# Editing a helical minibinder against a Pseudomonas Hpt domain

The target was a Pseudomonas protein containing an Hpt (histidine phosphotransfer) domain. Its binding site lay mostly on helices, where a nonpolar patch was bordered by charged side chains. The starting design was a 66-residue minibinder that faced this site with its first and third helices.

Target sequence: MDVCCFKPPPLAKLRRPPQRNVAARAEGLGFDLDELRRLTGGDRRVLGTLLQELLRVNRDDLRRLRQYLARRDLVGLAAMAHRIKGAVRMIRAQEVMDACEGLEAVCEEVSQVNAEVACKLRELINAVICLEVRVRRYQANLRQKPAKPMG

Starting binder: MSRRERRKERRYERLKERFAERLAARSGGSAAAAIESFADESDEEADDDERAFLEILRRVERRLLR

All structures, and all gains, losses and ties in binding, were computed rather than measured. Each candidate carried one edit to the template, meaning the best design up to that point.

## 1. Position 56

With serine in place of Ile56, the candidate was predicted to come out far behind the template. The isoleucine, on the binder's third helix, had rested against target Leu54, Val57, Ala87 and Met90. With serine, no reliable bound arrangement emerged. A small polar side chain probably could not fill this greasy hollow.

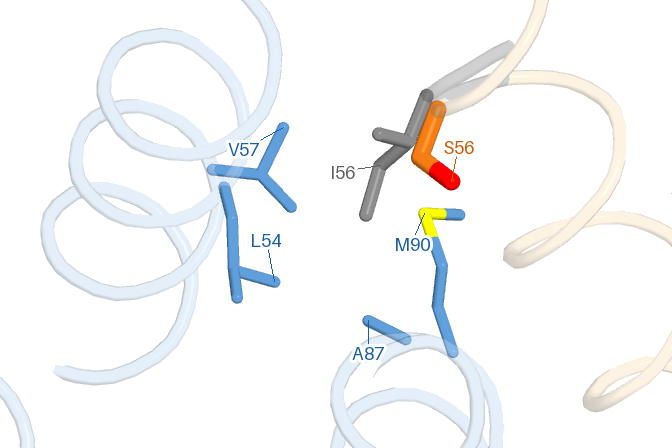
Serine in place of Ile56, laid onto the earlier design's pose, with the old side chain gray, the new one orange and target Leu54, Val57, Ala87 and Met90 blue. Only one of the repeated predictions is pictured each time, with dashes for its possible hydrogen bonds; the text counts only contacts that most of the models share.

## 2. Position 14

The variant with glutamate in place of Arg14 was predicted to bind more strongly, and it became the template. Neither side chain at this first-helix position kept a steady hold on the target, so contacts did not explain the gain. The charge reversal may have suited the arginine-rich target or eased repulsion within the binder's own basic helix.

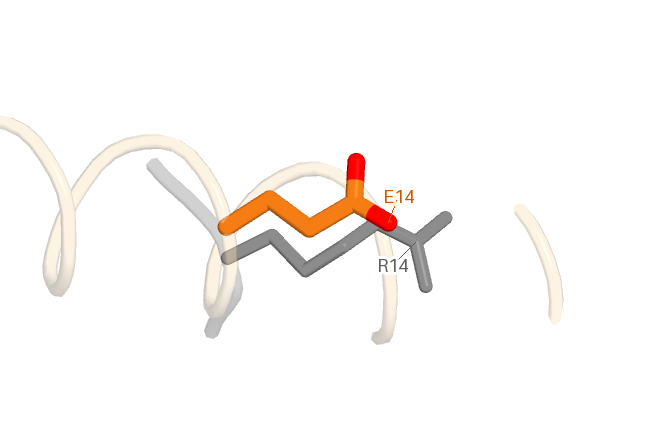
Glutamate in place of Arg14, with no target residue near enough to be drawn.

## 3. Position 49

For the binder carrying threonine in place of Asp49, predicted association was disfavored relative to the template. The aspartate, near the start of the third helix, had touched target His82. Threonine kept that contact and added Gly86. Losing a negative charge near target Arg83 and Arg89 may have outweighed the added contact.

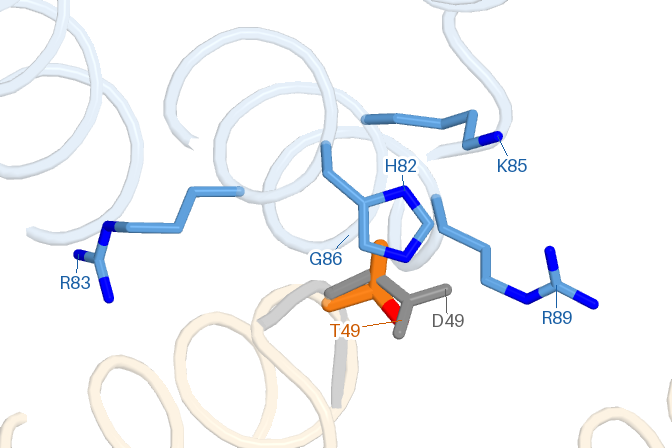
Threonine in place of Asp49, with target His82, Arg83, Lys85, Gly86 and Arg89.

## 4. Position 19

The computed effect of valine in place of Phe19 was a large reduction in binding. From the first helix, the ring had spanned target Leu39 and Val46, whereas valine reached only Leu39. Binder Ala20 gained contact with Leu39, but Leu23 lost target Val46 and Leu57 lost target Met90. The smaller side chain probably loosened the surrounding nonpolar cluster.

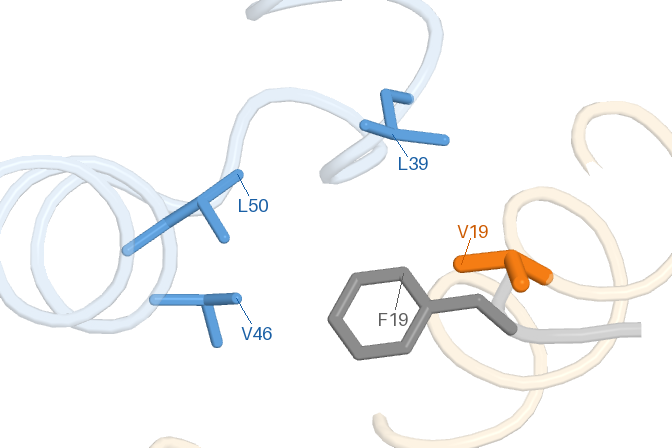
Valine in place of Phe19, with target Leu39, Val46 and Leu50.

## 5. Position 64

With arginine in place of Leu64, the candidate was expected to finish about level with the template. Both side chains, near the end of the third helix, lay against target Val46 and Thr49, and arginine added a hydrogen bond to Thr49. Its long carbon stem apparently stood in for leucine, while the new bond brought no net benefit.

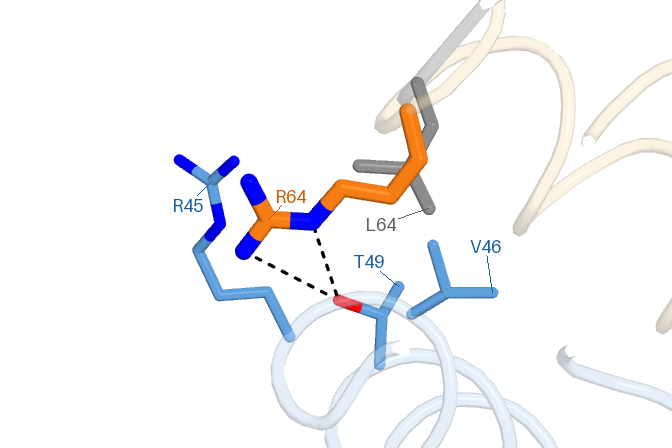
Arginine in place of Leu64, with target Arg45, Val46 and Thr49.

## 6. Position 12

The variant with histidine in place of Tyr12 was predicted to bind less strongly. Both rings leaned from the first helix onto target Arg89, and in the variant binder Asp49 gained a salt bridge to that arginine. The contacts thus offered no clear cause, although tyrosine's larger aromatic face may have been the better partner for arginine.

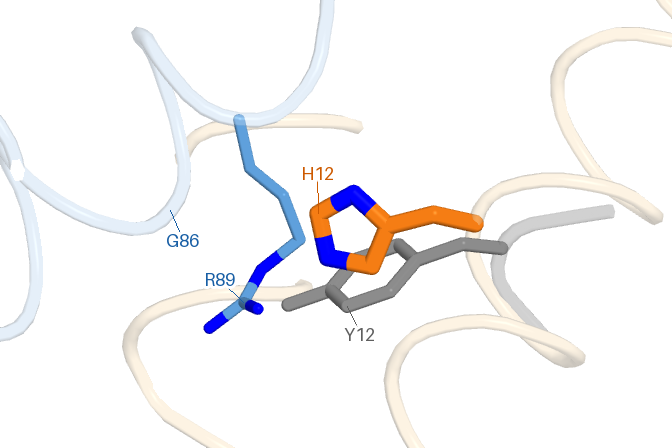
Histidine in place of Tyr12, with target Gly86 and Arg89.

## 7. Position 53

For the binder carrying alanine in place of Phe53, modelled association was strongly disfavored. Alanine still touched target Met90 from the third helix, as the ring had, and binder Tyr12 and Asp49 gained contact with target Gly86. However, binder Arg26 lost its salt bridge to target Asp43. A methyl group probably buried too little surface to replace the ring.

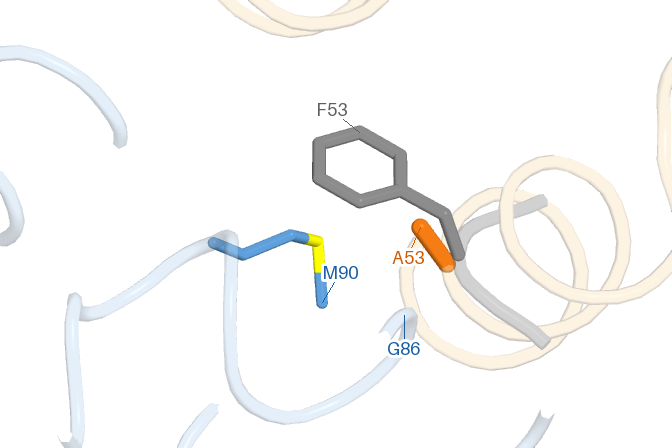
Alanine in place of Phe53, with target Gly86 and Met90.

## 8. Position 20

The predicted effect of aspartate in place of Ala20 was a large loss of binding. The first-helix alanine had only grazed target Leu39, while aspartate formed a salt bridge with target Arg38. That bridge may not have repaid the cost of putting a charge beside a leucine, and aspartate also favors helices much less than alanine does.

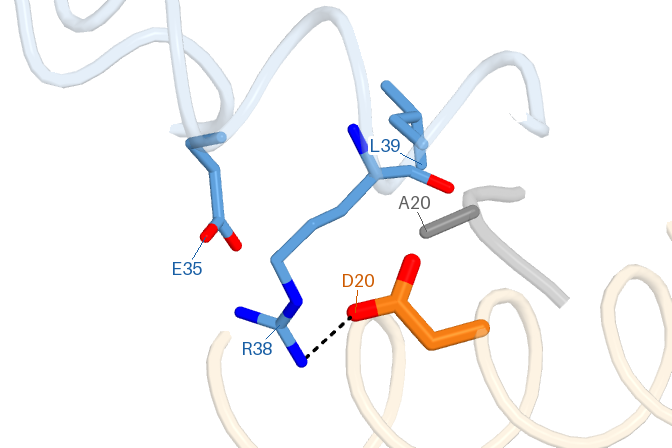
Aspartate in place of Ala20, with the old binder laid onto the new pose beside target Glu35, Arg38 and Leu39.

## 9. Position 53

With aspartate in place of Phe53, the candidate was predicted to fall far behind the template. The ring's contact with target Met90 gave way to a complex with no dependable pose. Taken with the alanine result, this suggested a need for nonpolar bulk, with a buried charge likely adding a further penalty.

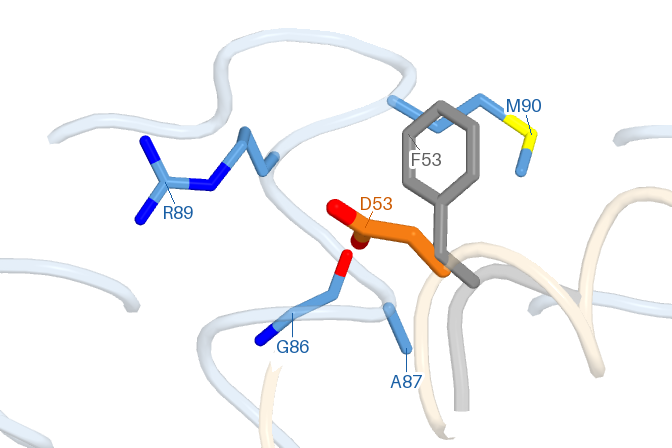
Aspartate in place of Phe53, laid onto the earlier design's pose, with target Gly86, Ala87, Arg89 and Met90.

## 10. Position 23

The variant with tryptophan in place of Leu23 was expected to bind about as strongly as the template, which was retained. Leucine had met target Thr40 and Val46 from the first helix. Tryptophan kept only Val46, while binder Ala20 settled against target Leu39. This spot seemed to accept a larger nonpolar group without rewarding it.

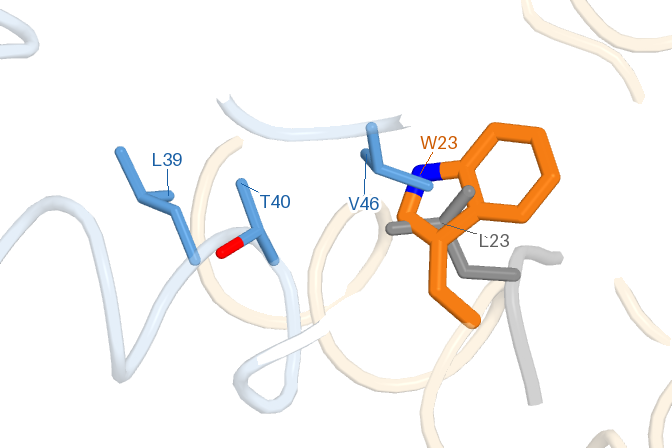
Tryptophan in place of Leu23, with target Leu39, Thr40 and Val46.

## 11. Position 16

For the binder carrying methionine in place of Lys16, predicted association was heavily disfavored. The first-helix lysine had lain along target Leu39 and formed a salt bridge with Glu35, despite the nearby positive charge of Arg92. Methionine touched Leu36 and Leu39 but could not make the bridge, and binder Phe19 lost target Leu39 and Val46. The charge pair probably helped hold this helix in position.

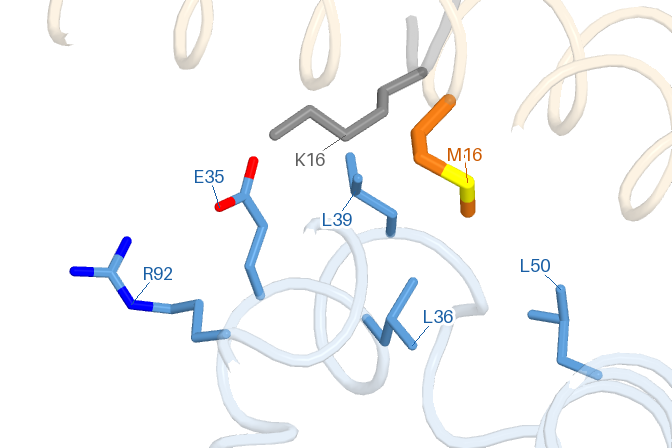
Methionine in place of Lys16, with target Glu35, Leu36, Leu39, Leu50 and Arg92.

## 12. Position 56

The computed effect of valine in place of Ile56 was roughly neutral. Valine kept target Leu54, Val57 and Met90 but lost Ala87, while binder Phe53 gained contact with target Gly86. Unlike serine, valine preserved a branched, nonpolar shape, which seemed to matter more than exact length.

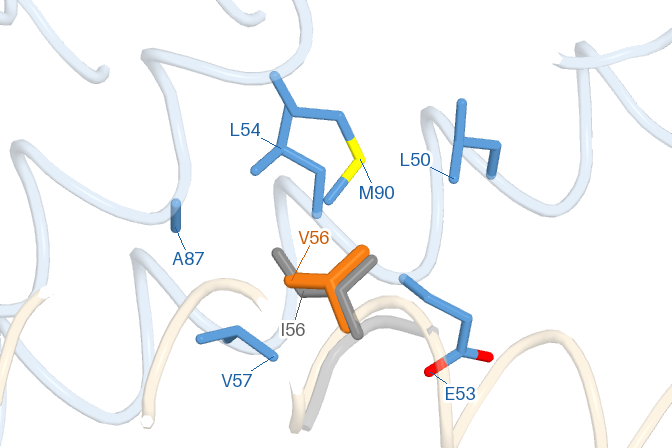
Valine in place of Ile56, with target Leu54, Val57, Ala87 and Met90 among the residues drawn.

## 13. Position 55

With tyrosine in place of Glu55, the candidate was expected to trail the template by a wide margin. The third-helix glutamate had touched target Val57 and formed a salt bridge with Arg83. Tyrosine kept only Val57, and the distant bridge from binder Arg26 to target Asp43 also vanished. The missing negative charge was a likely cause.

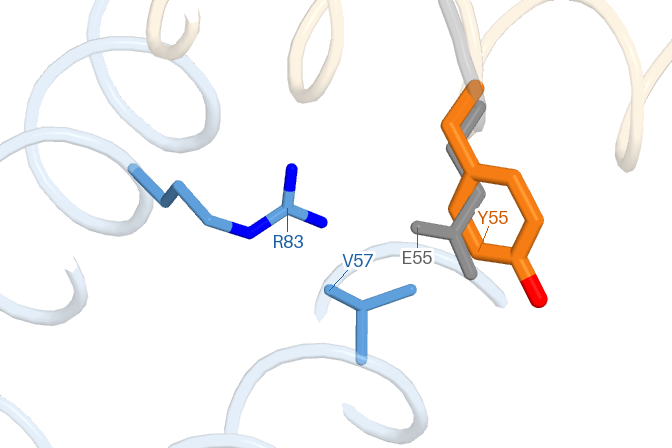
Tyrosine in place of Glu55, with target Val57 and Arg83.

## 14. Position 55

The variant with lysine in place of Glu55 was predicted to bind less strongly. Lysine gave up the bridge to target Arg83 and merely brushed Val57, which binder Arg59 also ceased to touch. Both replacements pointed to the value of an acid here. Lysine's milder penalty, despite its positive charge, may have reflected a flexibility that tyrosine lacked.

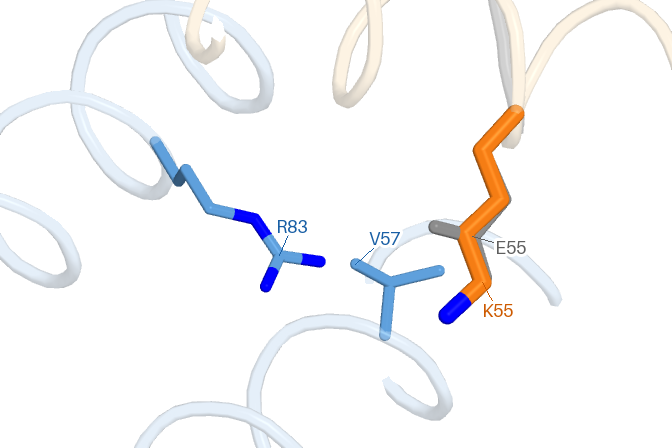
Lysine in place of Glu55, with target Val57 and Arg83.

## 15. Position 25

For the binder carrying glycine in place of Ala25, predicted association was strongly favored, and this candidate became the template. Neither residue, late in the first helix, made lasting contact with the target. Elsewhere, binder Tyr12 gained hydrogen bonds to the backbone of target Gly86 and Met90 and nestled against Met90, while binder Phe19 and Leu23 lost target Val46. Glycine's flexibility may have let the helix reseat, an indirect effect that remained an inference.

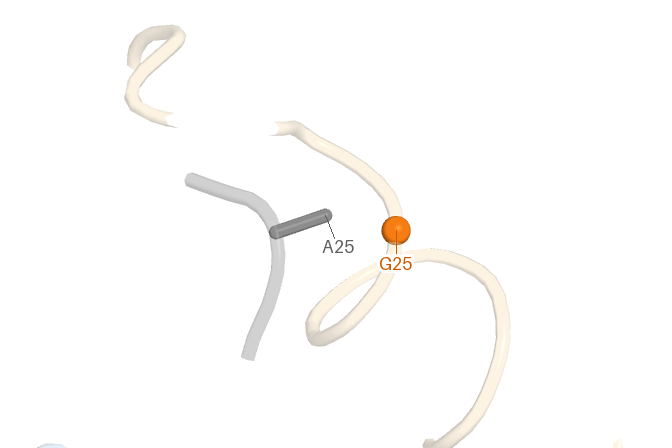
Glycine in place of Ala25, with the old binder laid onto the new pose and no target residue near enough to be drawn.

## 16. Position 52

The modelled effect of proline in place of Ala52 was about neutral, so the template stood. Proline kept alanine's contacts with target Gly86 and Ala87 and added Arg83, but binder Asp49 lost its salt bridge to target Arg89. Gains and losses may have cancelled, and proline is often easier to accommodate early in a helix, as it was here in the third.

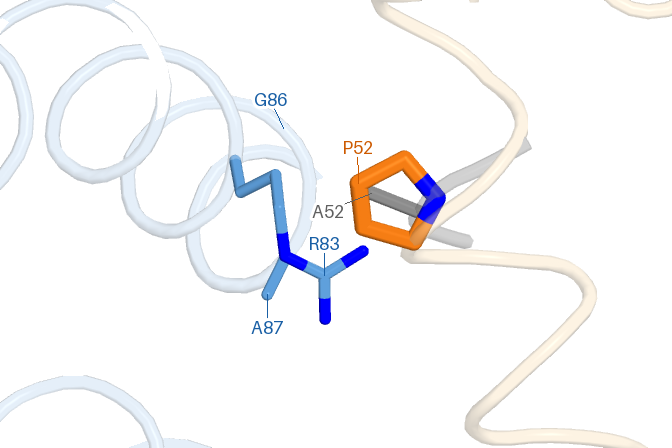
Proline in place of Ala52, with target Arg83, Gly86 and Ala87.

## The resulting design

The best design was candidate 15, carrying glutamate in place of Arg14 and glycine in place of Ala25. It was predicted to bind far better than the start, with a confidently modelled interface.

Final binder: MSRRERRKERRYEELKERFAERLAGRSGGSAAAAIESFADESDEEADDDERAFLEILRRVERRLLR

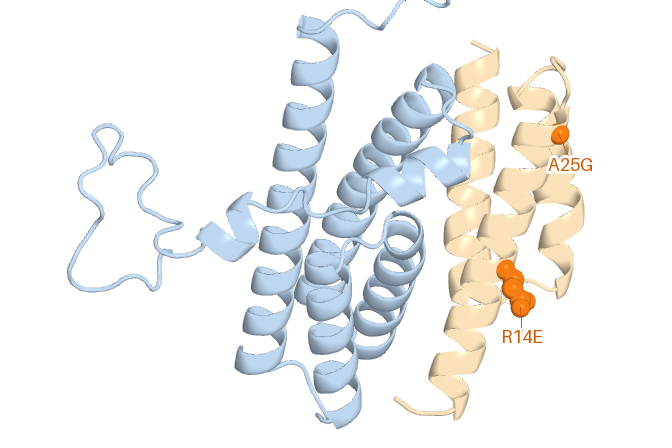
The whole final complex, with the target pale blue, the binder pale orange and the side chains that differ from the start as orange spheres.

## What the predictions favored

The predictions favored a nonpolar core: a large ring at binder position 53 against target Met90, isoleucine or valine at 56 against Leu54 and Met90, and phenylalanine at 19 against Leu39. Around it they favored matched charges, with binder Lys16 facing target Glu35, Glu55 facing Arg83, and Asp49 near His82 and Arg89. Tyrosine was preferred to histidine at binder position 12, where it finally hydrogen-bonded to the target backbone.

Binder positions 23, 52 and 64 each tolerated a quite different side chain, while both predicted gains came from positions without steady target contact. The edits to avoid were those that shrank the core rings, made the core polar, removed a matched charge or placed aspartate at binder position 20. A new salt bridge or hydrogen bond did not by itself assure better predicted binding.